# Editing an antibody Fv against the 24 kD subunit of NADH:ubiquinone oxidoreductase

Bacterial target: MIKENLFLCMGSACHQMGVYEVLPKLLALLGEYELEDKIELKGSFCLETCSYGIVMKFQDLHFINISPQNVEAKFIAEILPAIQKSLSEVGRVRS

Starting Fv: VH: EVQLQESGTELVKPGASVKISCKASGYTFTLFNMHWVKQRPEQGLEWIGYIDPSSGSTKYNEKFKVKATLTADQSSSTAYMQLNSLTSEDSAVYFCKRQRDLYTPTEYWGQGTTLTVSS VL: DIELTQSPSSLSASLGGKVTITCKASQDILKVLGWYQHKPGKGPRLLIHYTNRLAPGIPSRFRGSGSGRDYSFSISNLEGGDIATYYCLQQFGARTFGGGTKLEIK

Modelled complex:
Amino acid sequence: MIKENLFLCMGSACHQMGVYEVLPKLLALLGEYELEDKIELKGSFCLETCSYGIVMKFQDLHFINISPQNVEAKFIAEILPAIQKSLSEVGRVRS
Amino acid sequence: EVQLQESGTELVKPGASVKISCKASGYTFTLFNMHWVKQRPEQGLEWIGYIDPSSGSTKYNEKFKVKATLTADQSSSTAYMQLNSLTSEDSAVYFCKRQRDLYTPTEYWGQGTTLTVSS
Amino acid sequence: DIELTQSPSSLSASLGGKVTITCKASQDILKVLGWYQHKPGKGPRLLIHYTNRLAPGIPSRFRGSGSGRDYSFSISNLEGGDIATYYCLQQFGARTFGGGTKLEIK
């Protein structure tokens, strides 16, 4: 099984910014969009400095200023399109 | 146009097995998971599981892990569900459902396969 | 497994009226709840996903709301074509349906 990785900053500063409130919301969003078997959500401690808020990464894209209050909106507006583009490109190669 | 064509009505005896098919057309079969749902008038709808046709990877509702086996044949664009050790509780309508479109949650459902288990 | 308690199990209403159906989850499902319409001889039809988002082609007289464990679904301006059984479905955990609500219009 080959899944694409979606990284979430798990450093101590990100804990103070509410990353553990962000995590279950991300898992819920993956379930809502039926991506739970395509995307693996992984923690990382080496994404970026905390001056950008909570940081997430998908492939070569960084998503900054993530918070419990905005993660739903940012997922739908920014992260989901990047995932959808990646899945569409894999489909073209496979077919 | 996306279409899911299920096998027709099945009449089987208790203790037997049956293999229900769902032939997909109008899209690239390997790009979307195929789900299976059981419908009984008194019990309503129950989610059985899904298969990723590209890898053969499956996930089941715990209730159905022993009862059902999901497979897919890429060459024929057909998903299958085998039901084992049939009892009267397995008499139901079984639907295949393609995974939703990611941009809009459009769902595509088969017409249903009616399974009757009787002695 | 996450249980969904759907209420009522059946109801009757008049053409042009409004009905409300509820679905209570055994734990917080973070809005990952949809509503389906099922008519005999057809596959289920997605009406609402993610609590309150209309599926493609679904008119706005269908509405959803809720959060946490408590979710509601309503149909306004009831039409004869709304005679069906309605189900909630959660996808936060292993997918489970509510028990269903049979709607009759008299």

The site centers on a helix carrying P24, A28, G31 and E32, followed by an acidic loop with E34, E36 and D37. Initially, the light chain covers the helix and the heavy chain meets the loop.

All structures and binding changes here are computed, not measured. H: and L: mark the antibody's heavy and light chains, each numbered sequentially, and unprefixed residues belong to the target. The parent is the best design so far.

## 1. H:F32Y and L:L30Y

In CDR-H1, H:F32 has no stable target contact, while L:L30 in CDR-L1 rests on P24 and A28. With both tyrosines in place, the target is predicted to be engaged better, and this becomes the parent.

H:Y32 still makes no lasting contact. L:Y30 lies against P24, and L:F92 now reaches L27. Aromatic rings pack well against proline, a plausible explanation, though neither edit is tested alone.

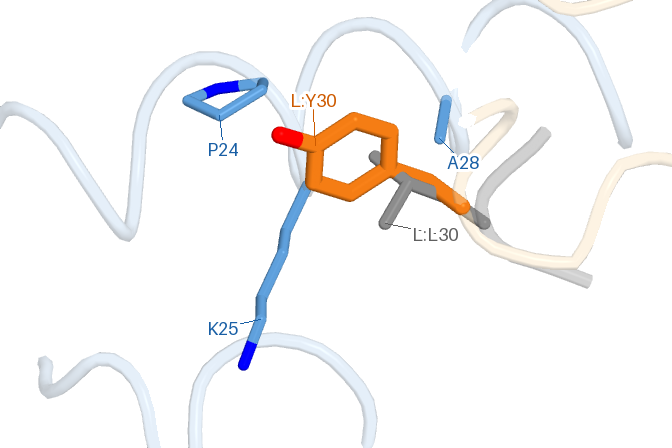
L:L30Y beside P24, K25 and A28, with the old side chain gray, the new one orange and target residues blue. The close-ups each come from a single predicted structure, whose polar contacts are dashed; the description keeps to bonds found in a majority of the models.

## 2. H:S55P, L:Y30R and L:R95N

H:S55 in CDR-H2 grazes M1, L:Y30 covers P24, and L:R95 in CDR-L3 forms a salt bridge with E36. Binding is expected to fall sharply, so the parent stays.

No reliable pose emerges. Losing both a packing ring and a charge pair could be responsible, as could proline's constraint on the backbone.

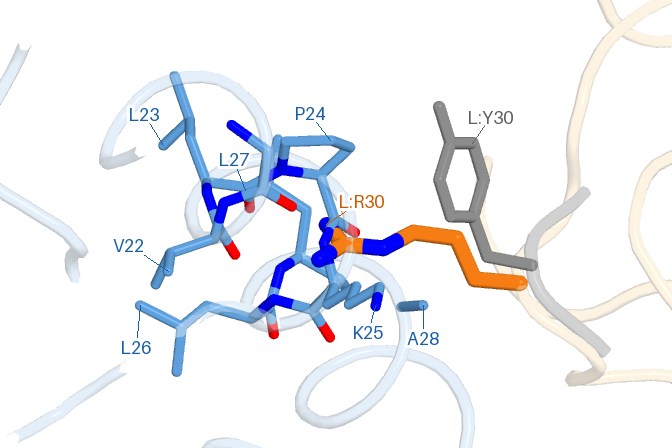
L:Y30R, overlaid on the parent's pose, near P24, K25 and A28.

## 3. H:S54Y and L:Q91Y

H:S54 in CDR-H2 only brushes M1, and L:Q91 in CDR-L3 hydrogen-bonds to the G31 backbone. With these edits, the model holds the target more weakly, and they are set aside.

H:Y54 meets R92 and bonds to the V90 backbone. L:Y91 lies over G31 and E32, hydrogen-bonding to the latter. However, H:R100 loses its packing and backbone bond with E34, so fitting the new rings may disturb neighboring contacts.

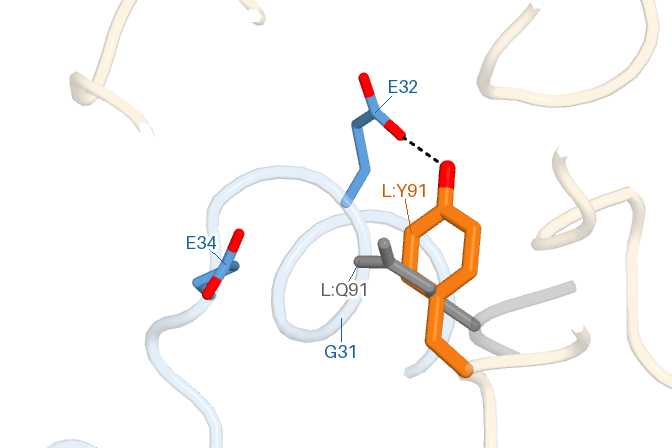
L:Q91Y with G31, E32 and E34.

## 4. L:Y30F, L:V32H and L:Y50W

L:Y30 sits on P24 and L:V32 on A28 and E32. In CDR-L2, L:Y50 touches E32 and hydrogen-bonds to E72. These edits yield a far looser predicted binder and are dropped.

The complex cannot be modelled with confidence. Larger side chains at L:32 and L:50 may crowd the helix, and both tyrosine hydroxyls are gone.

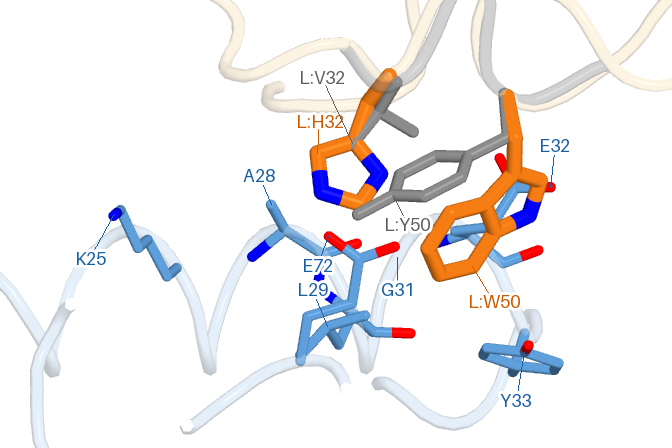
L:Y50W and L:V32H, overlaid on the parent's pose, near A28, L29, E32 and E72.

## 5. H:S54Y, L:V32A and L:Q91Y

This repeats step 3, replacing the serine near M1 and the glutamine bonded to G31, and also trims L:V32, which contacts A28 and E32. The Fv is predicted to bind more avidly, and all three edits carry forward.

L:A32 touches only A28, L:Y91 again engages G31 and E32, and H:Y54 merely skims R94. H:R100 gains a bond to the E32 backbone. Only L:V32A separates this from step 3, so it makes the difference in this background, probably by leaving room for L:Y91.

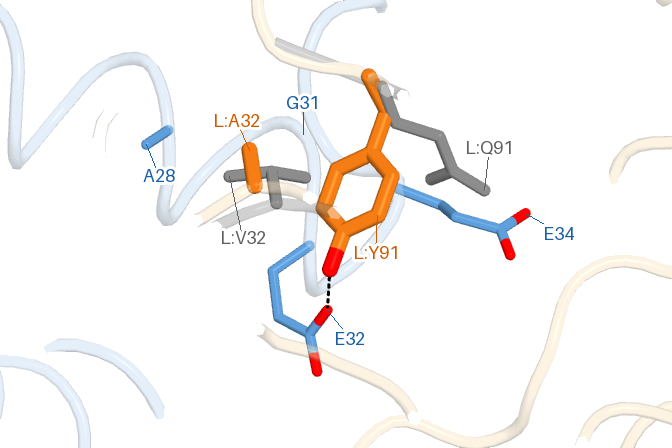
L:Q91Y and L:V32A with A28, G31, E32 and E34.

## 6. H:Y103V and L:F92Y

H:Y103 in CDR-H3 packs against and hydrogen-bonds to Q84. L:F92 covers P24, L27 and A28. With these edits, the modelled target is engaged about as well as before, and the parent is retained.

H:V103 hardly reaches Q84, while L:Y92 keeps the whole nonpolar patch. Unless the effects cancel, both the Q84 bond and the added hydroxyl seem to matter little.

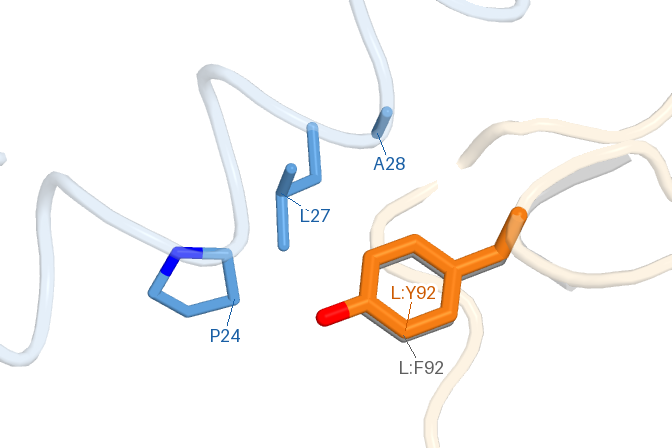
L:F92Y with P24, L27 and A28.

## 7. L:Y30R, L:F92V and L:R95F

L:Y30 and L:F92 share the patch around P24, while L:R95 bonds to the G31 backbone and pairs with E36. Binding is expected to drop steeply, leaving the parent unchanged.

There is no dependable pose to inspect. Valine probably covers less of the helix, and phenylalanine cannot replace arginine's charge beside an acidic loop.

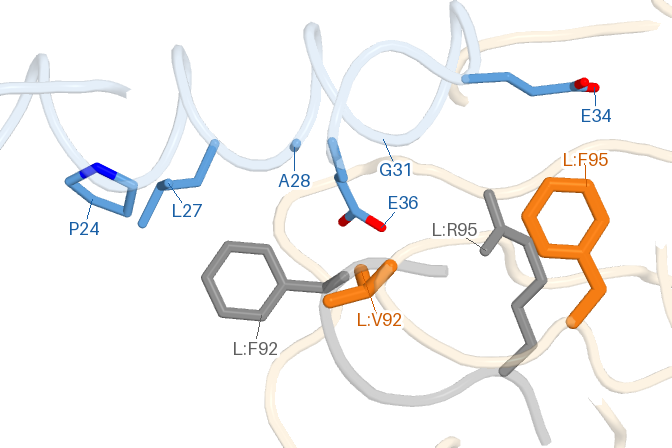
L:R95F and L:F92V with P24, L27, A28, G31, E34 and E36.

## 8. H:L102Q and L:Y50R

H:L102 in CDR-H3 nestles against L35, L80 and Q84, and L:Y50 lies across L29, E32 and E72. Should both be replaced, the predicted hold is much weaker, so neither edit is kept.

The pose shifts, and H:Q102 scarcely touches Q84. L:R50 pairs with E72, but L:K31 loses its own bridge there. The new charge pair apparently cannot make up for lost nonpolar packing.

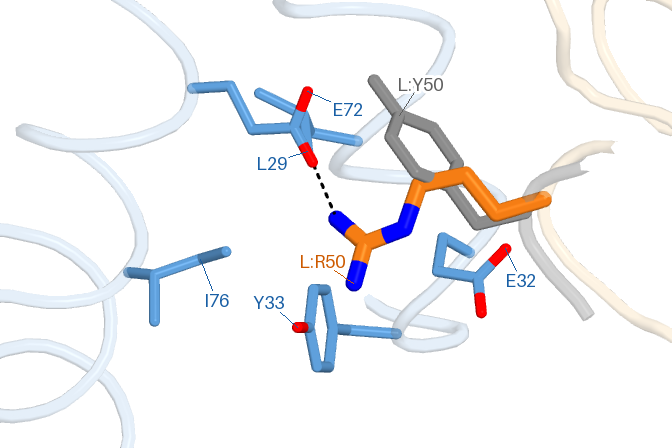
L:Y50R among L29, E32, Y33, E72 and I76.

## 9. H:L102Y and L:R95H

H:L102 contacts L35, L80 and Q84, and L:R95 links to G31 and E36. This pair yields a much looser computed binder and is discarded.

H:Y102 packs against Y33, L80 and Q84, but L:H95 has no persistent contact. H:K97, H:Q99 and H:R100 lose polar links to E34. Histidine, shorter and mostly uncharged, likely suits the acidic loop poorly, although the bulkier H:Y102 may contribute.

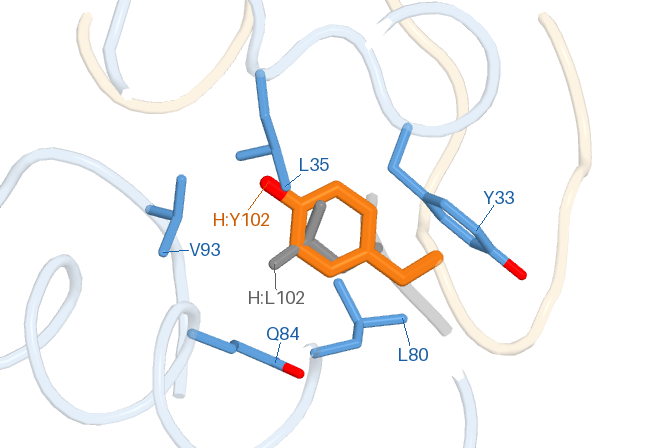
H:L102Y among Y33, L35, L80, Q84 and V93.

## 10. L:R53K and L:F92L

L:R53 in CDR-L2 hydrogen-bonds to Y33 and pairs with E72, while L:F92 covers P24, L27 and A28. The variant is predicted to bind much as before, so the parent stands.

L:K53 keeps only the E72 bridge, and L:L92 keeps L27 and A28. Preserving charge and hydrophobicity, respectively, appears sufficient here.

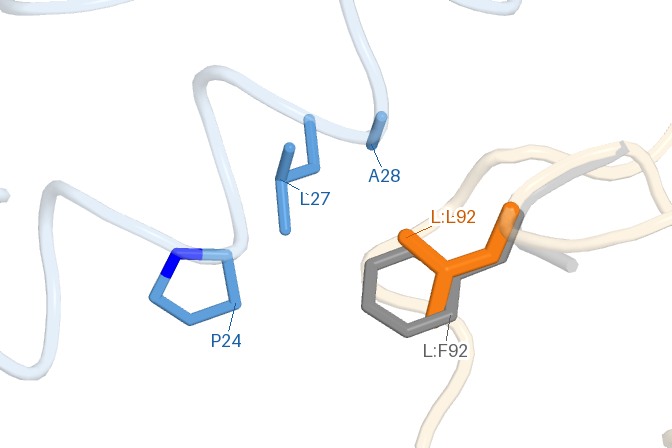
L:F92L with P24, L27 and A28.

## 11. H:Y54F, L:H49N and L:Y50R

H:Y54 skims R94, framework residue L:H49 packs and hydrogen-bonds with E32, and L:Y50 spans L29, E32 and E72. With these edits, predicted engagement is far worse, and the parent remains.

H:F54 contacts M1, V90 and R94, and L:N49 still bonds to E32. L:R50 pairs with E32 and bonds to Y33 but leaves L29. As in step 8, H:R100 loses its E32 backbone bond and L:K31 its E72 bridge, which casts suspicion on the shared L:Y50R.

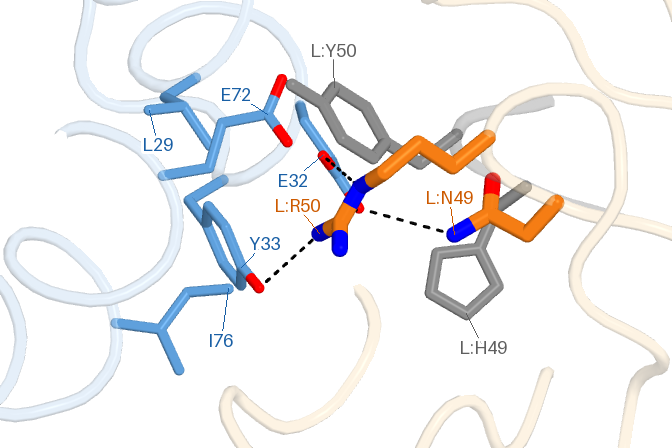
L:Y50R and L:H49N near L29, E32, Y33 and E72.

## 12. H:R100N, L:Y30L and L:Y91F

H:R100 in CDR-H3 bridges to E32 and E34 and bonds to the E32 backbone. L:Y30 covers P24, and L:Y91 packs over G31 and bonds to E32. Binding is expected to decrease greatly, and the edits are rejected.

No trustworthy pose results. Removing both the arginine's charge and the L:Y91 hydroxyl would leave E32 short of partners, a possible cause.

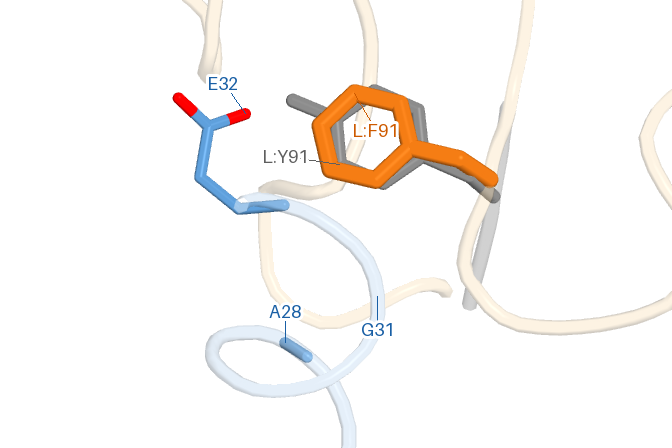
L:Y91F, overlaid on the parent's pose, near A28, G31 and E32.

## 13. H:P105N and L:R53K

H:P105 in CDR-H3 has no regular target contact, and L:R53 engages Y33 and E72. With both edits adopted, the target is predicted to be held more tightly, making this the parent.

H:N105 also stays off the target, and L:K53 only brushes E72. E34 gains H:N33 as a partner while losing polar links to H:K97, H:Q99 and H:R100. These contacts do not clearly explain the gain. Removing proline may let CDR-H3 settle differently, but that edit is never isolated.

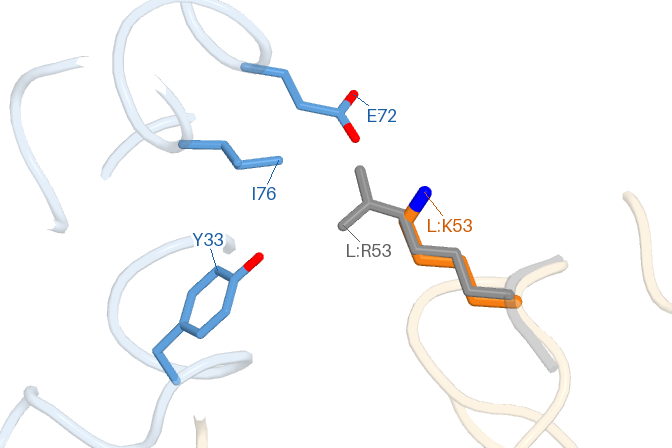
L:R53K near Y33, E72 and I76.

## 14. L:Y30L and L:Y91G

L:Y30 rests on P24, and L:Y91 covers G31 and bonds to E32. These edits yield a far looser predicted binder and go no further.

L:L30 contacts P24 and A28, as it did originally, but L:G91 barely reaches G31 or E32. The H:D101 bridge to R94 also disappears. Since G31 has no side chain, removing the ring above it probably leaves a gap.

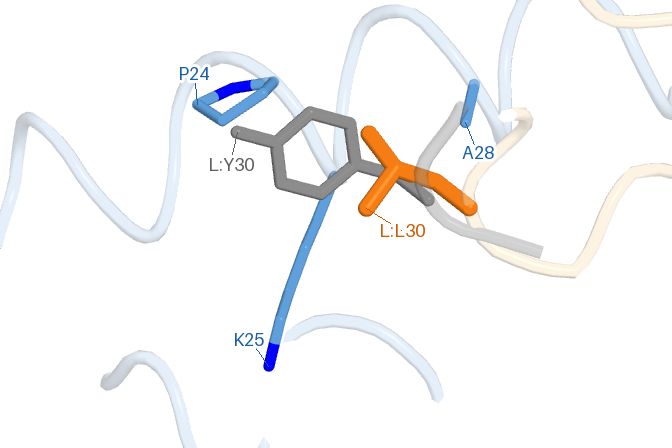
L:Y30L beside P24, K25 and A28.

## 15. H:D101A and L:Y30E

H:D101 in CDR-H3 pairs with R94, and L:Y30 packs against P24. The variant is predicted to bind much less avidly, so the parent is kept.

H:A101 loses stable contact, while L:E30 touches P24 and pairs with K25. The packing of H:Y103 on R94 and the bridge from L:R95 to E34 also vanish. The K25 pair seems poor compensation for losing the ring and the hold on R94.

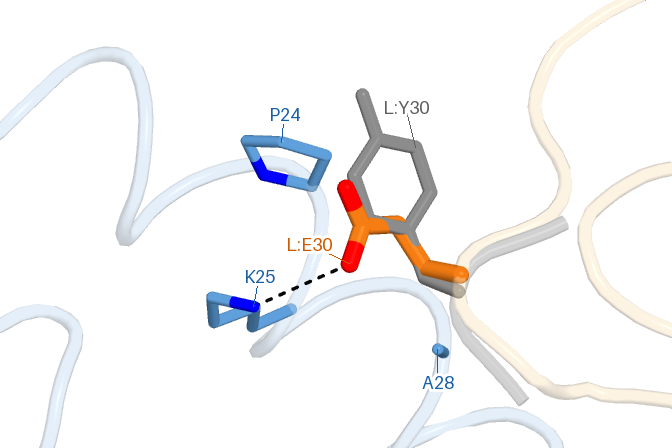
L:Y30E beside P24, K25 and A28.

## What this target wants

The best design comes from step 13 and carries H:F32Y, H:S54Y, H:P105N, L:L30Y, L:V32A, L:R53K and L:Q91Y. Its interface is confidently modelled, and its predicted binding is far better than at the start.

Final Fv: VH: EVQLQESGTELVKPGASVKISCKASGYTFTLYNMHWVKQRPEQGLEWIGYIDPYSGSTKYNEKFKVKATLTADQSSSTAYMQLNSLTSEDSAVYFCKRQRDLYTNTEYWGQGTTLTVSS VL: DIELTQSPSSLSASLGGKVTITCKASQDIYKALGWYQHKPGKGPRLLIHYTNKLAPGIPSRFRGSGSGRDYSFSISNLEGGDIATYYCLQYFGARTFGGGTKLEIK

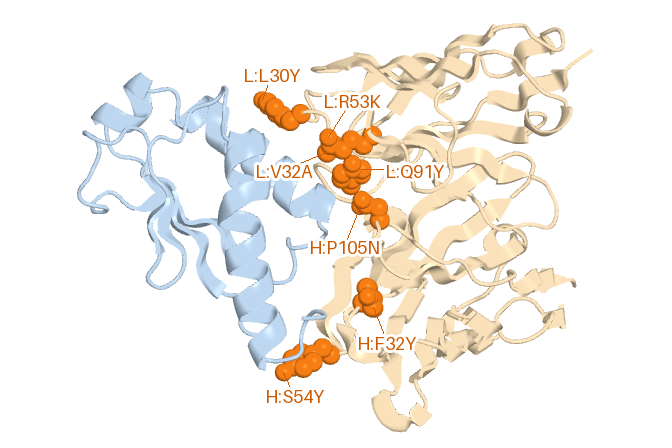
The final complex, with the target pale blue, the Fv pale orange and side chains that differ from the start as orange spheres.

On the helix, the predictions favor tyrosine at L:30 over P24, at L:50 over L29, and at L:91 over G31, the last paired with a small alanine at L:32. L:92 appears to accept phenylalanine, tyrosine or leucine against L27 and A28.

Around the acidic residues, they favor positive charges and hydrogen-bond donors: H:R100, L:H49 and L:Y91 at E32, and L:R95 and H:N33 along the loop. Nearby, they favor keeping leucine at H:102 by Y33 and Q84, and aspartate at H:101 opposite R94.

The changes to avoid appear to be crowding L:32, removing the L:95 or H:100 arginine, and trading the L:30 or L:50 ring for a charge, even when a new salt bridge forms. Because the edits come in groups, most of these preferences remain inferences.